The surface this nanobody covers is built mostly from helices, with a few stretches of loop, and it mixes oily side chains with polar and charged ones. It belongs to a cysteine hydrolase family protein from Listeria. All structures and outcomes here are computed rather than measured, with each effect judged by comparing predicted interfaces.

The target sequence: MANHALLVIDIQNDYFSGGRHPLEKPEAALSQSLREIDQALKKNEPVIIIQHIHAINGPFFRLGTLGAANHPLIEAVATKMGTIIYLTKSKRNSFVDTDLATILESRHIQTLTLCGMKSDWCITDTSLAALKKGYQVKVVKAACTSLSEDIHNQAIQNLAAHGVQIC

The starting nanobody: EVQLVESGGGLVQPGGSLRLSCAASGSISSFNVFAWYRQAPGKGRELVAGITSSGRTFYADSVKGRFTISRDNAKNTLYLQMNSLRPEDTAVYYCAFYKYDLSTYEVSEYWGQGTLVTVSS

Residues are numbered sequentially along each chain, not by an antibody scheme. Each variant is made from the running best, initially the starting nanobody, and compared with it.

Is the Phe58His/Glu106Tyr variant predicted to bind the target more strongly? No, it appears to bind more weakly, and is dropped. In the binder's CDR2 loop, Phe58 rests against the target's Pro72 and Glu75, while Glu106 in CDR3 only grazes target Ser31. A more polar histidine may suit the proline less well, but the variant cannot be placed reliably, and either mutation could be responsible.

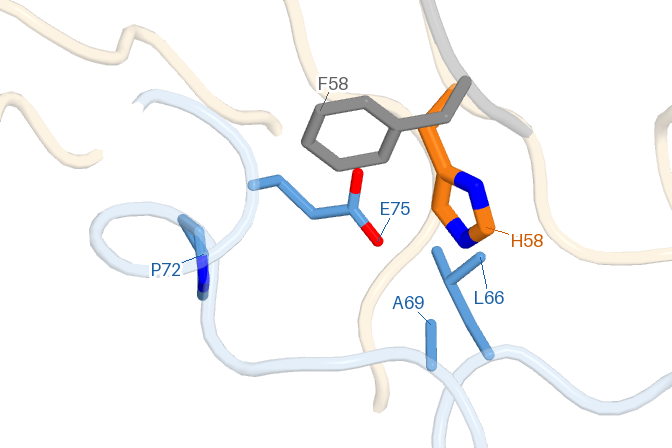
Phe58His laid onto the earlier design's pose, with the old side chain gray, the new one orange, and target Leu66, Ala69, Pro72 and Glu75 blue. Here and below, any dashes link polar atoms that lie close in one sampled model; only those that persist from model to model count as bonds in the text.

Does Arg56Asn give the target a stronger partner than the running best? No, a weaker one is predicted, so arginine stays. This CDR2 residue hydrogen-bonds to the backbone of target Glu75. Asparagine may be too short to do the same, though its contacts are uncertain.

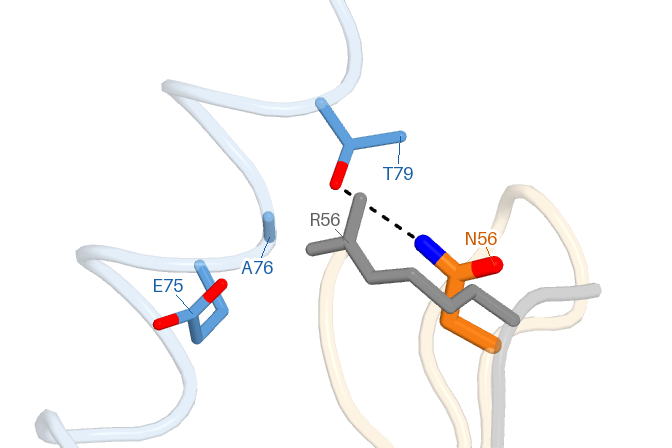
Arg56Asn beside target Glu75, Ala76 and Thr79.

Is Tyr59Arg/Val107Ser worth making? Probably not: binding is predicted to fall, and the pair is discarded. Tyr59 in CDR2 just brushes target Leu66, whereas Val107 in CDR3 sits against target Ser31 and Leu73. Serine would offer that leucine less oily surface, a plausible cost that two simultaneous mutations and an unreliable pose leave unconfirmed.

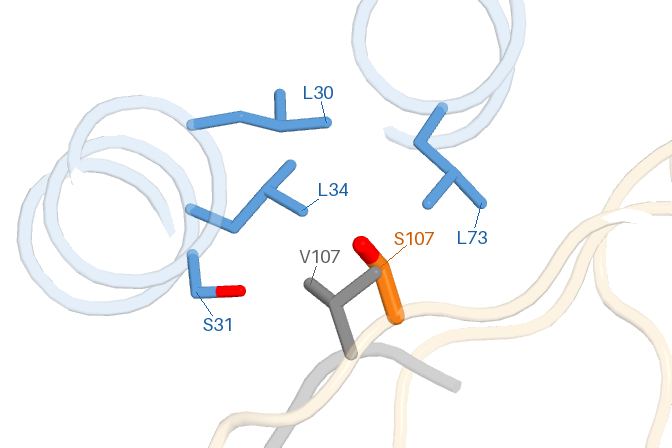
Val107Ser with target Leu30, Ser31, Leu34 and Leu73.

Does the Phe58Arg variant lose affinity for the target? Yes, a loss is predicted, and phenylalanine is retained. Where the arginine settles is unclear, but a flexible, charged chain is presumably a poor substitute for a ring lying on target Pro72, even with the target's acidic Glu75 nearby.

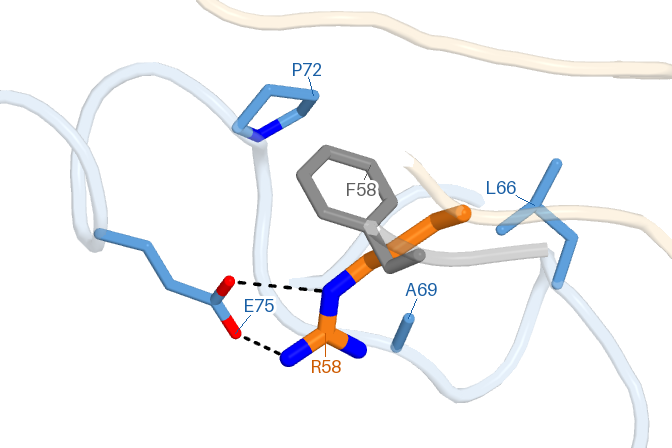
Phe58Arg near target Leu66, Ala69, Pro72 and Glu75.

Does Tyr98Phe/Lys99Leu damage the interface? No, predicted binding holds about level, and the running best is unchanged. In CDR3, Tyr98 contacts target His71, Pro72 and Leu73, and Lys99 hardly reaches Leu73. The tyrosine's hydroxyl and the lysine's charge seem dispensable together, although the new contacts are unresolved.

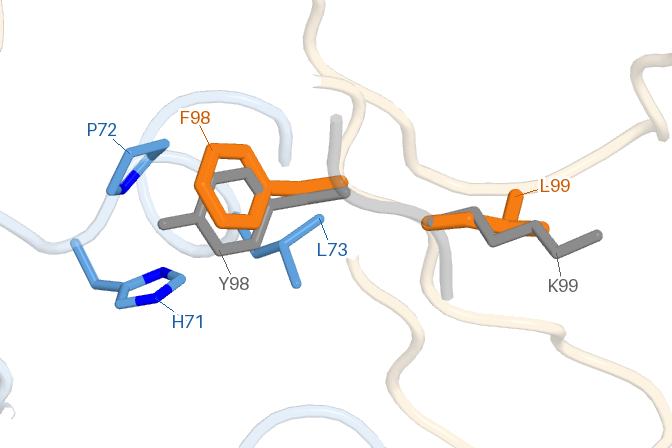
Tyr98Phe/Lys99Leu with target His71, Pro72 and Leu73.

Is Lys99Arg predicted to tighten binding? No, it appears comparable, and is not adopted. The lysine only skims target Leu73, and the arginine makes no consistent contact. Trading one positive side chain for another at the fringe seems to matter little.

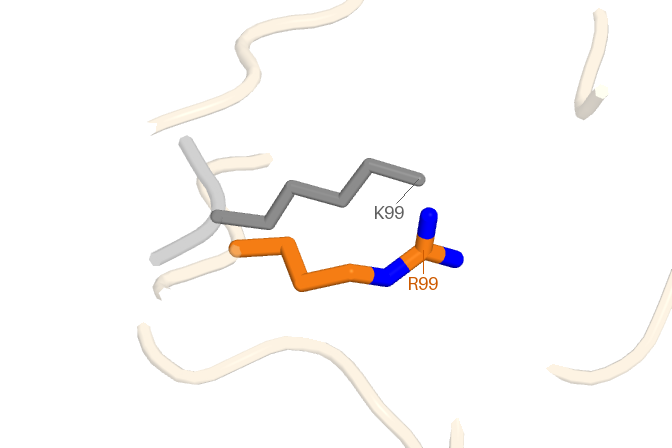
Lys99Arg, with no target residue close enough to be drawn.

Would Arg56Lys/Val107Ser make the binder a stronger partner? No, a weaker one is predicted, and neither mutation is kept. The pair disturbs both Arg56's hydrogen bond to the target's Glu75 backbone and Val107's contact with target Ser31 and Leu73. No dependable pose shows what replaces them, and the blame cannot be divided.

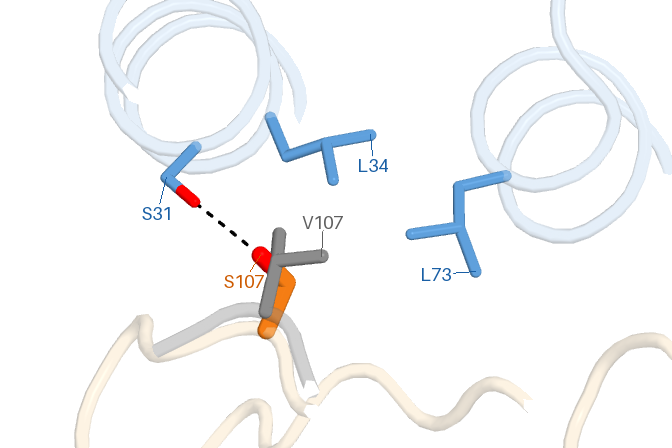
Val107Ser beside target Ser31, Leu34 and Leu73.

How about Arg56His, is that worth it? Probably not: binding is expected to drop, so Arg56 remains. The histidine's placement is uncertain, but like asparagine it is shorter than arginine and usually uncharged. Reach or positive charge may be what counts near target Glu75.

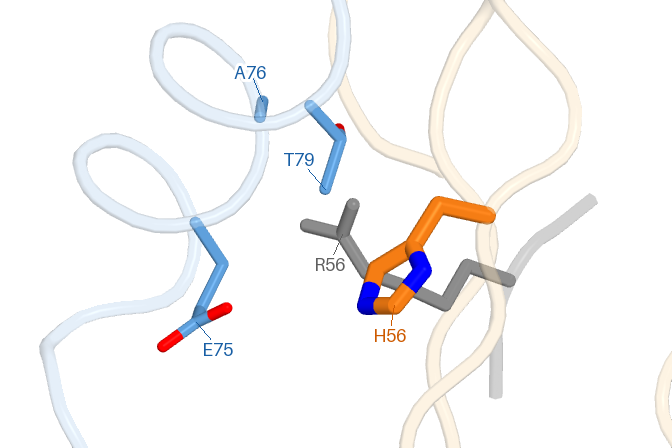
Arg56His with target Glu75, Ala76 and Thr79.

Does Val107Leu cost the binder affinity? No, it brings a large predicted gain and becomes the running best. Leucine keeps valine's contacts with target Ser31 and Leu73 and also reaches Leu30. The longer side chain probably fills hydrophobic space between the two target leucines. That apparently outweighs the contacts lost elsewhere, between binder Val33 and target Ala76, and between binder Tyr98 and target His71 and Pro72.

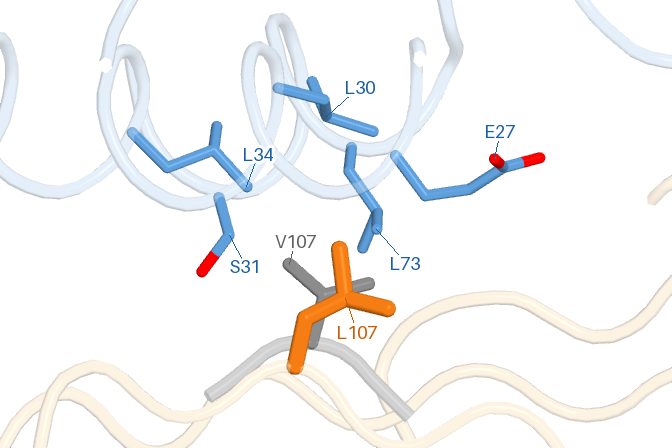
Val107Leu among target Glu27, Leu30, Ser31, Leu34 and Leu73.

Is the interface harmed by Tyr100Phe/Glu109Ala? No, modelled binding benefits, and both CDR3 mutations carry forward. Tyr100 hydrogen-bonds to the backbone of target Ser31 and Arg35. Phenylalanine gives up those bonds, stays against Ser31 and Leu34, and adds target Val77. Ala109 has no steady contact, but it removes a negative charge near target Glu27.

Elsewhere, binder Asn32 and Thr52 pick up target Val77 and Ala76 respectively, and binder Ser53 hydrogen-bonds to target Lys80. Better hydrophobic fit, less repulsion or both could explain the gain.

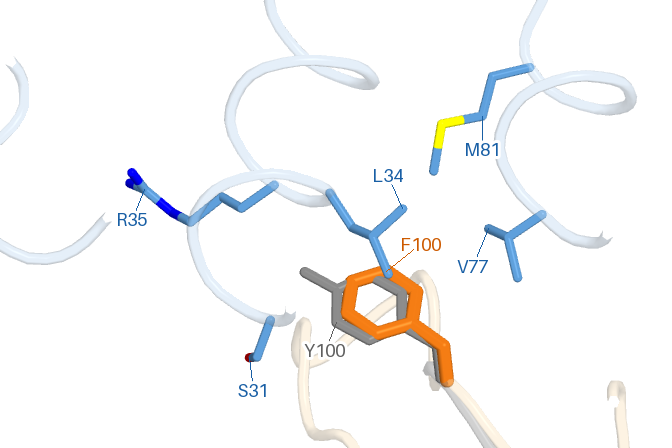
Tyr100Phe with target Ser31, Leu34, Arg35, Val77 and Met81.

Is the Ser53Asp/Tyr98Leu variant predicted to bind more strongly? Yes, it appears to, and it takes over as the running best. In CDR2, aspartate turns serine's hydrogen bond with target Lys80 into a salt bridge, while Leu98 maintains the tyrosine's contact with target Leu73. Pairing opposite charges is an appealing explanation, but neither mutation is tested alone.

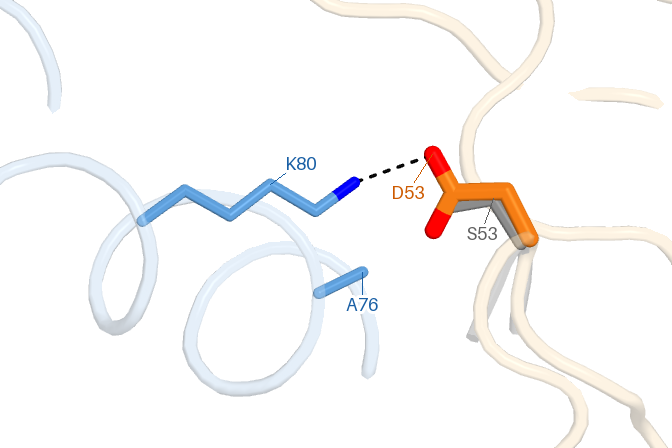
Ser53Asp beside target Ala76 and Lys80.

Does the target get a stronger partner from Leu102Val? No, an equivalent one is predicted, so leucine stays. Leu102 in CDR3 leans on target Met81, whereas the shorter valine only grazes Met81 and Asp38. Binder Tyr105 also loses its backbone hydrogen bond to target Ser31. These contacts seem to have some slack.

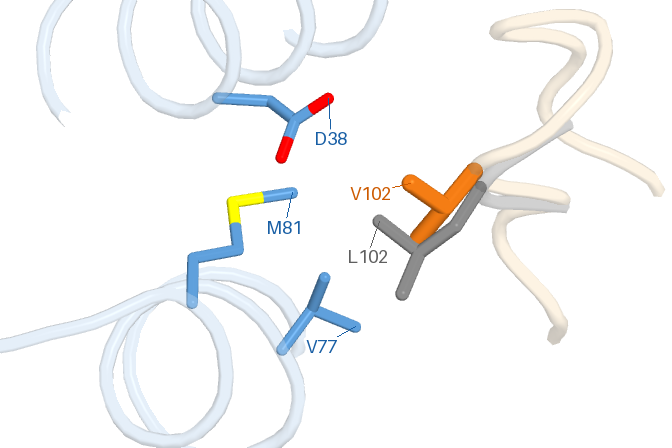
Leu102Val near target Asp38, Val77 and Met81.

Is Phe58Met worth a try? Not for binding: no real change is expected, and the running best stands. Methionine covers target Leu66 and Pro72 just as phenylalanine now does, though binder Arg56 stops resting against target Glu75. Given the earlier arginine result, hydrophobic character may matter more here than an aromatic ring.

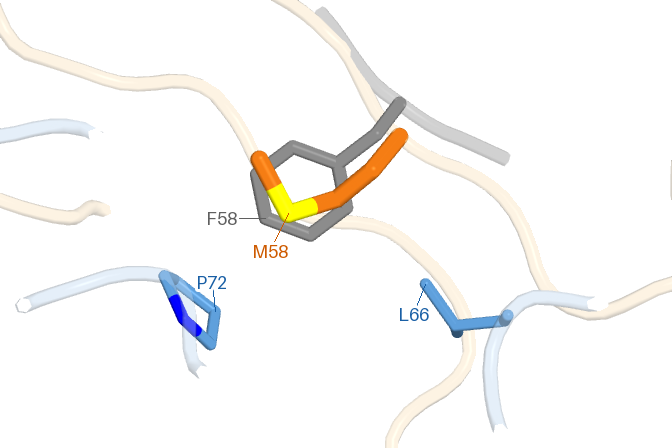
Phe58Met with target Leu66 and Pro72.

Does Val33Ala/Tyr105Arg give up affinity? Yes, the predicted loss is large, and the variant is rejected. In CDR1, Val33 touches target Pro72 and Leu73, but alanine reaches only the proline. In CDR3, Arg105 keeps the backbone hydrogen bond to target Ser31, loses tyrosine's packing and hydrogen bond with target Asp38, and sets a positive charge against the target's Arg35.

Binder Asn32, Arg56 and Phe58 lose contacts too, and new ones from CDR2 to target Thr79 and Tyr86 do not compensate. Thinner packing and charge repulsion are both plausible causes.

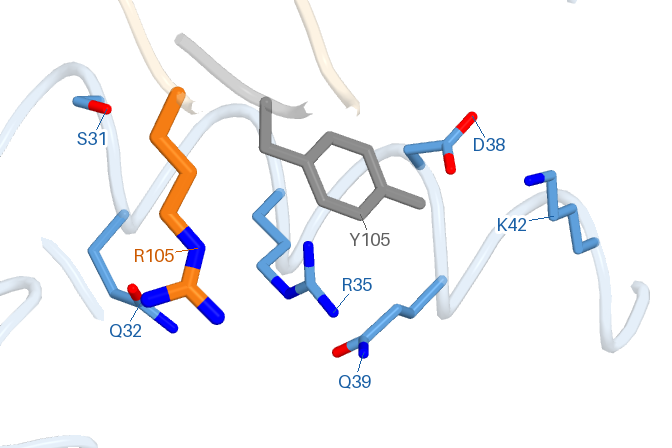
Tyr105Arg among target residues including Ser31, Arg35, Asp38 and Lys42.

Would Asn32Pro/Phe100Tyr hurt the interface? Yes, predicted binding suffers badly, so both mutations are left behind. Proline in CDR1 keeps Asn32's contact with target Leu73 but loses Val77. Tyr100 regains its hydrogen bonds to the target backbone, yet lacks phenylalanine's contacts with Val77 and Met81.

Binder Leu102 gains target Asp38, while binder Arg56 and Leu107 lose packing against target Glu75 and Ser31 respectively. Covering the oily patch may be worth more than those hydrogen bonds, although proline could also distort its loop.

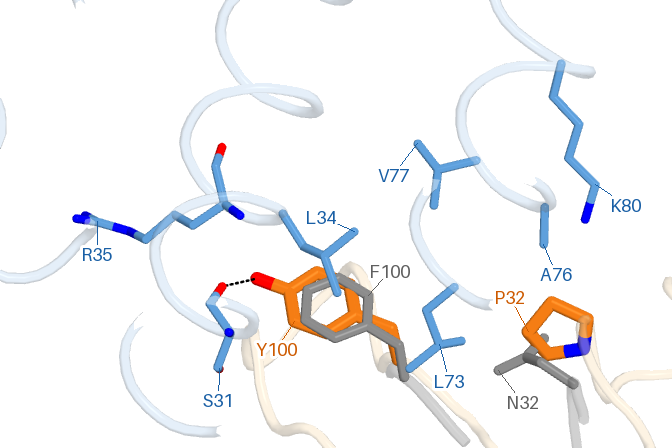
Asn32Pro/Phe100Tyr with target residues including Ser31, Leu34, Arg35, Leu73 and Val77.

Is Leu102Phe/Leu107Lys predicted to strengthen binding? No, it appears to weaken it, and is set aside. Phe102 extends beyond target Met81 to Asp38 and Val77. Lys107 keeps target Leu73 and forms a salt bridge with Glu27, but leaves Leu30 and Ser31. Binder Arg56's packing and Tyr105's backbone hydrogen bond also go. The salt bridge may not repay the lost hydrophobic fit, though the bulkier Phe102 could share responsibility.

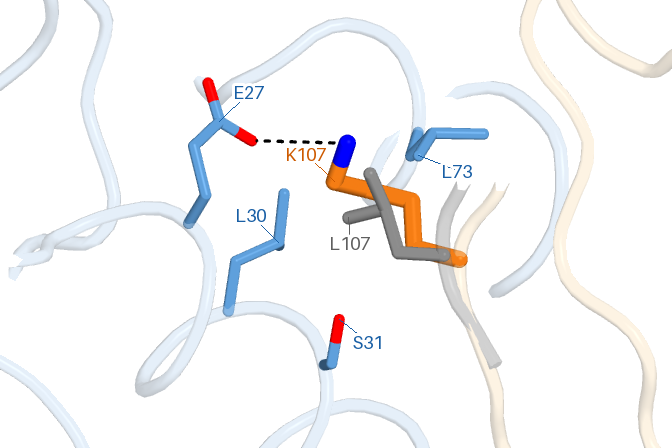
Leu107Lys beside target Glu27, Leu30, Ser31 and Leu73.

The best design overall is Ser53Asp/Tyr98Leu/Tyr100Phe/Val107Leu/Glu109Ala. Its interface is modelled with confidence, and it is predicted to bind far better than the starting nanobody.

Its sequence: EVQLVESGGGLVQPGGSLRLSCAASGSISSFNVFAWYRQAPGKGRELVAGITDSGRTFYADSVKGRFTISRDNAKNTLYLQMNSLRPEDTAVYYCAFLKFDLSTYELSAYWGQGTLVTVSS

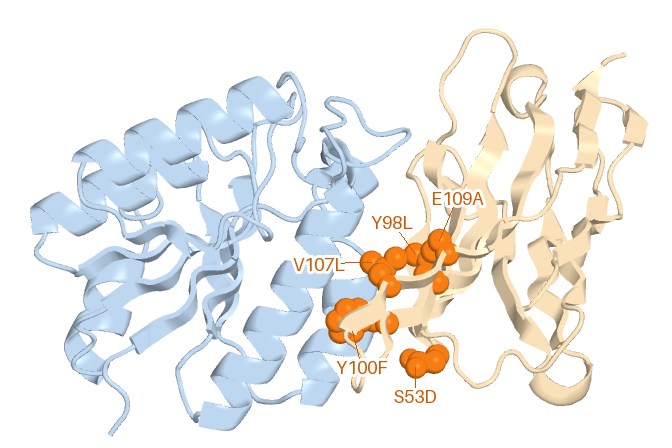
The whole final complex, with the target pale blue, the binder pale orange, and side chains that differ from the start as orange spheres.

What does this target want from a binder? The predictions favor close hydrophobic cover of its Leu30, Leu34, Pro72, Leu73, Val77 and Met81. Leucine at binder position 107 has the clearest support, since it gives a large gain on its own. Binder Phe100, Leu98, Val33 and Asn32 cover more of that surface, though the evidence for each comes from paired mutations. Position 58 accepts phenylalanine or methionine, and position 102 leucine or valine.

Around this core, the predictions favor complementary polar groups: binder Asp53 against target Lys80, Arg56 in a salt bridge with target Glu75, and Tyr105 hydrogen-bonded to target Ser31 and Asp38, with a neutral residue at 109 near target Glu27. They argue against shorter polar side chains at 56 and arginine at 58. With less certainty, because these mutations come in pairs, they also disfavor serine or lysine at 107, histidine at 58, tyrosine at 100, arginine at 105, alanine at 33 and proline at 32.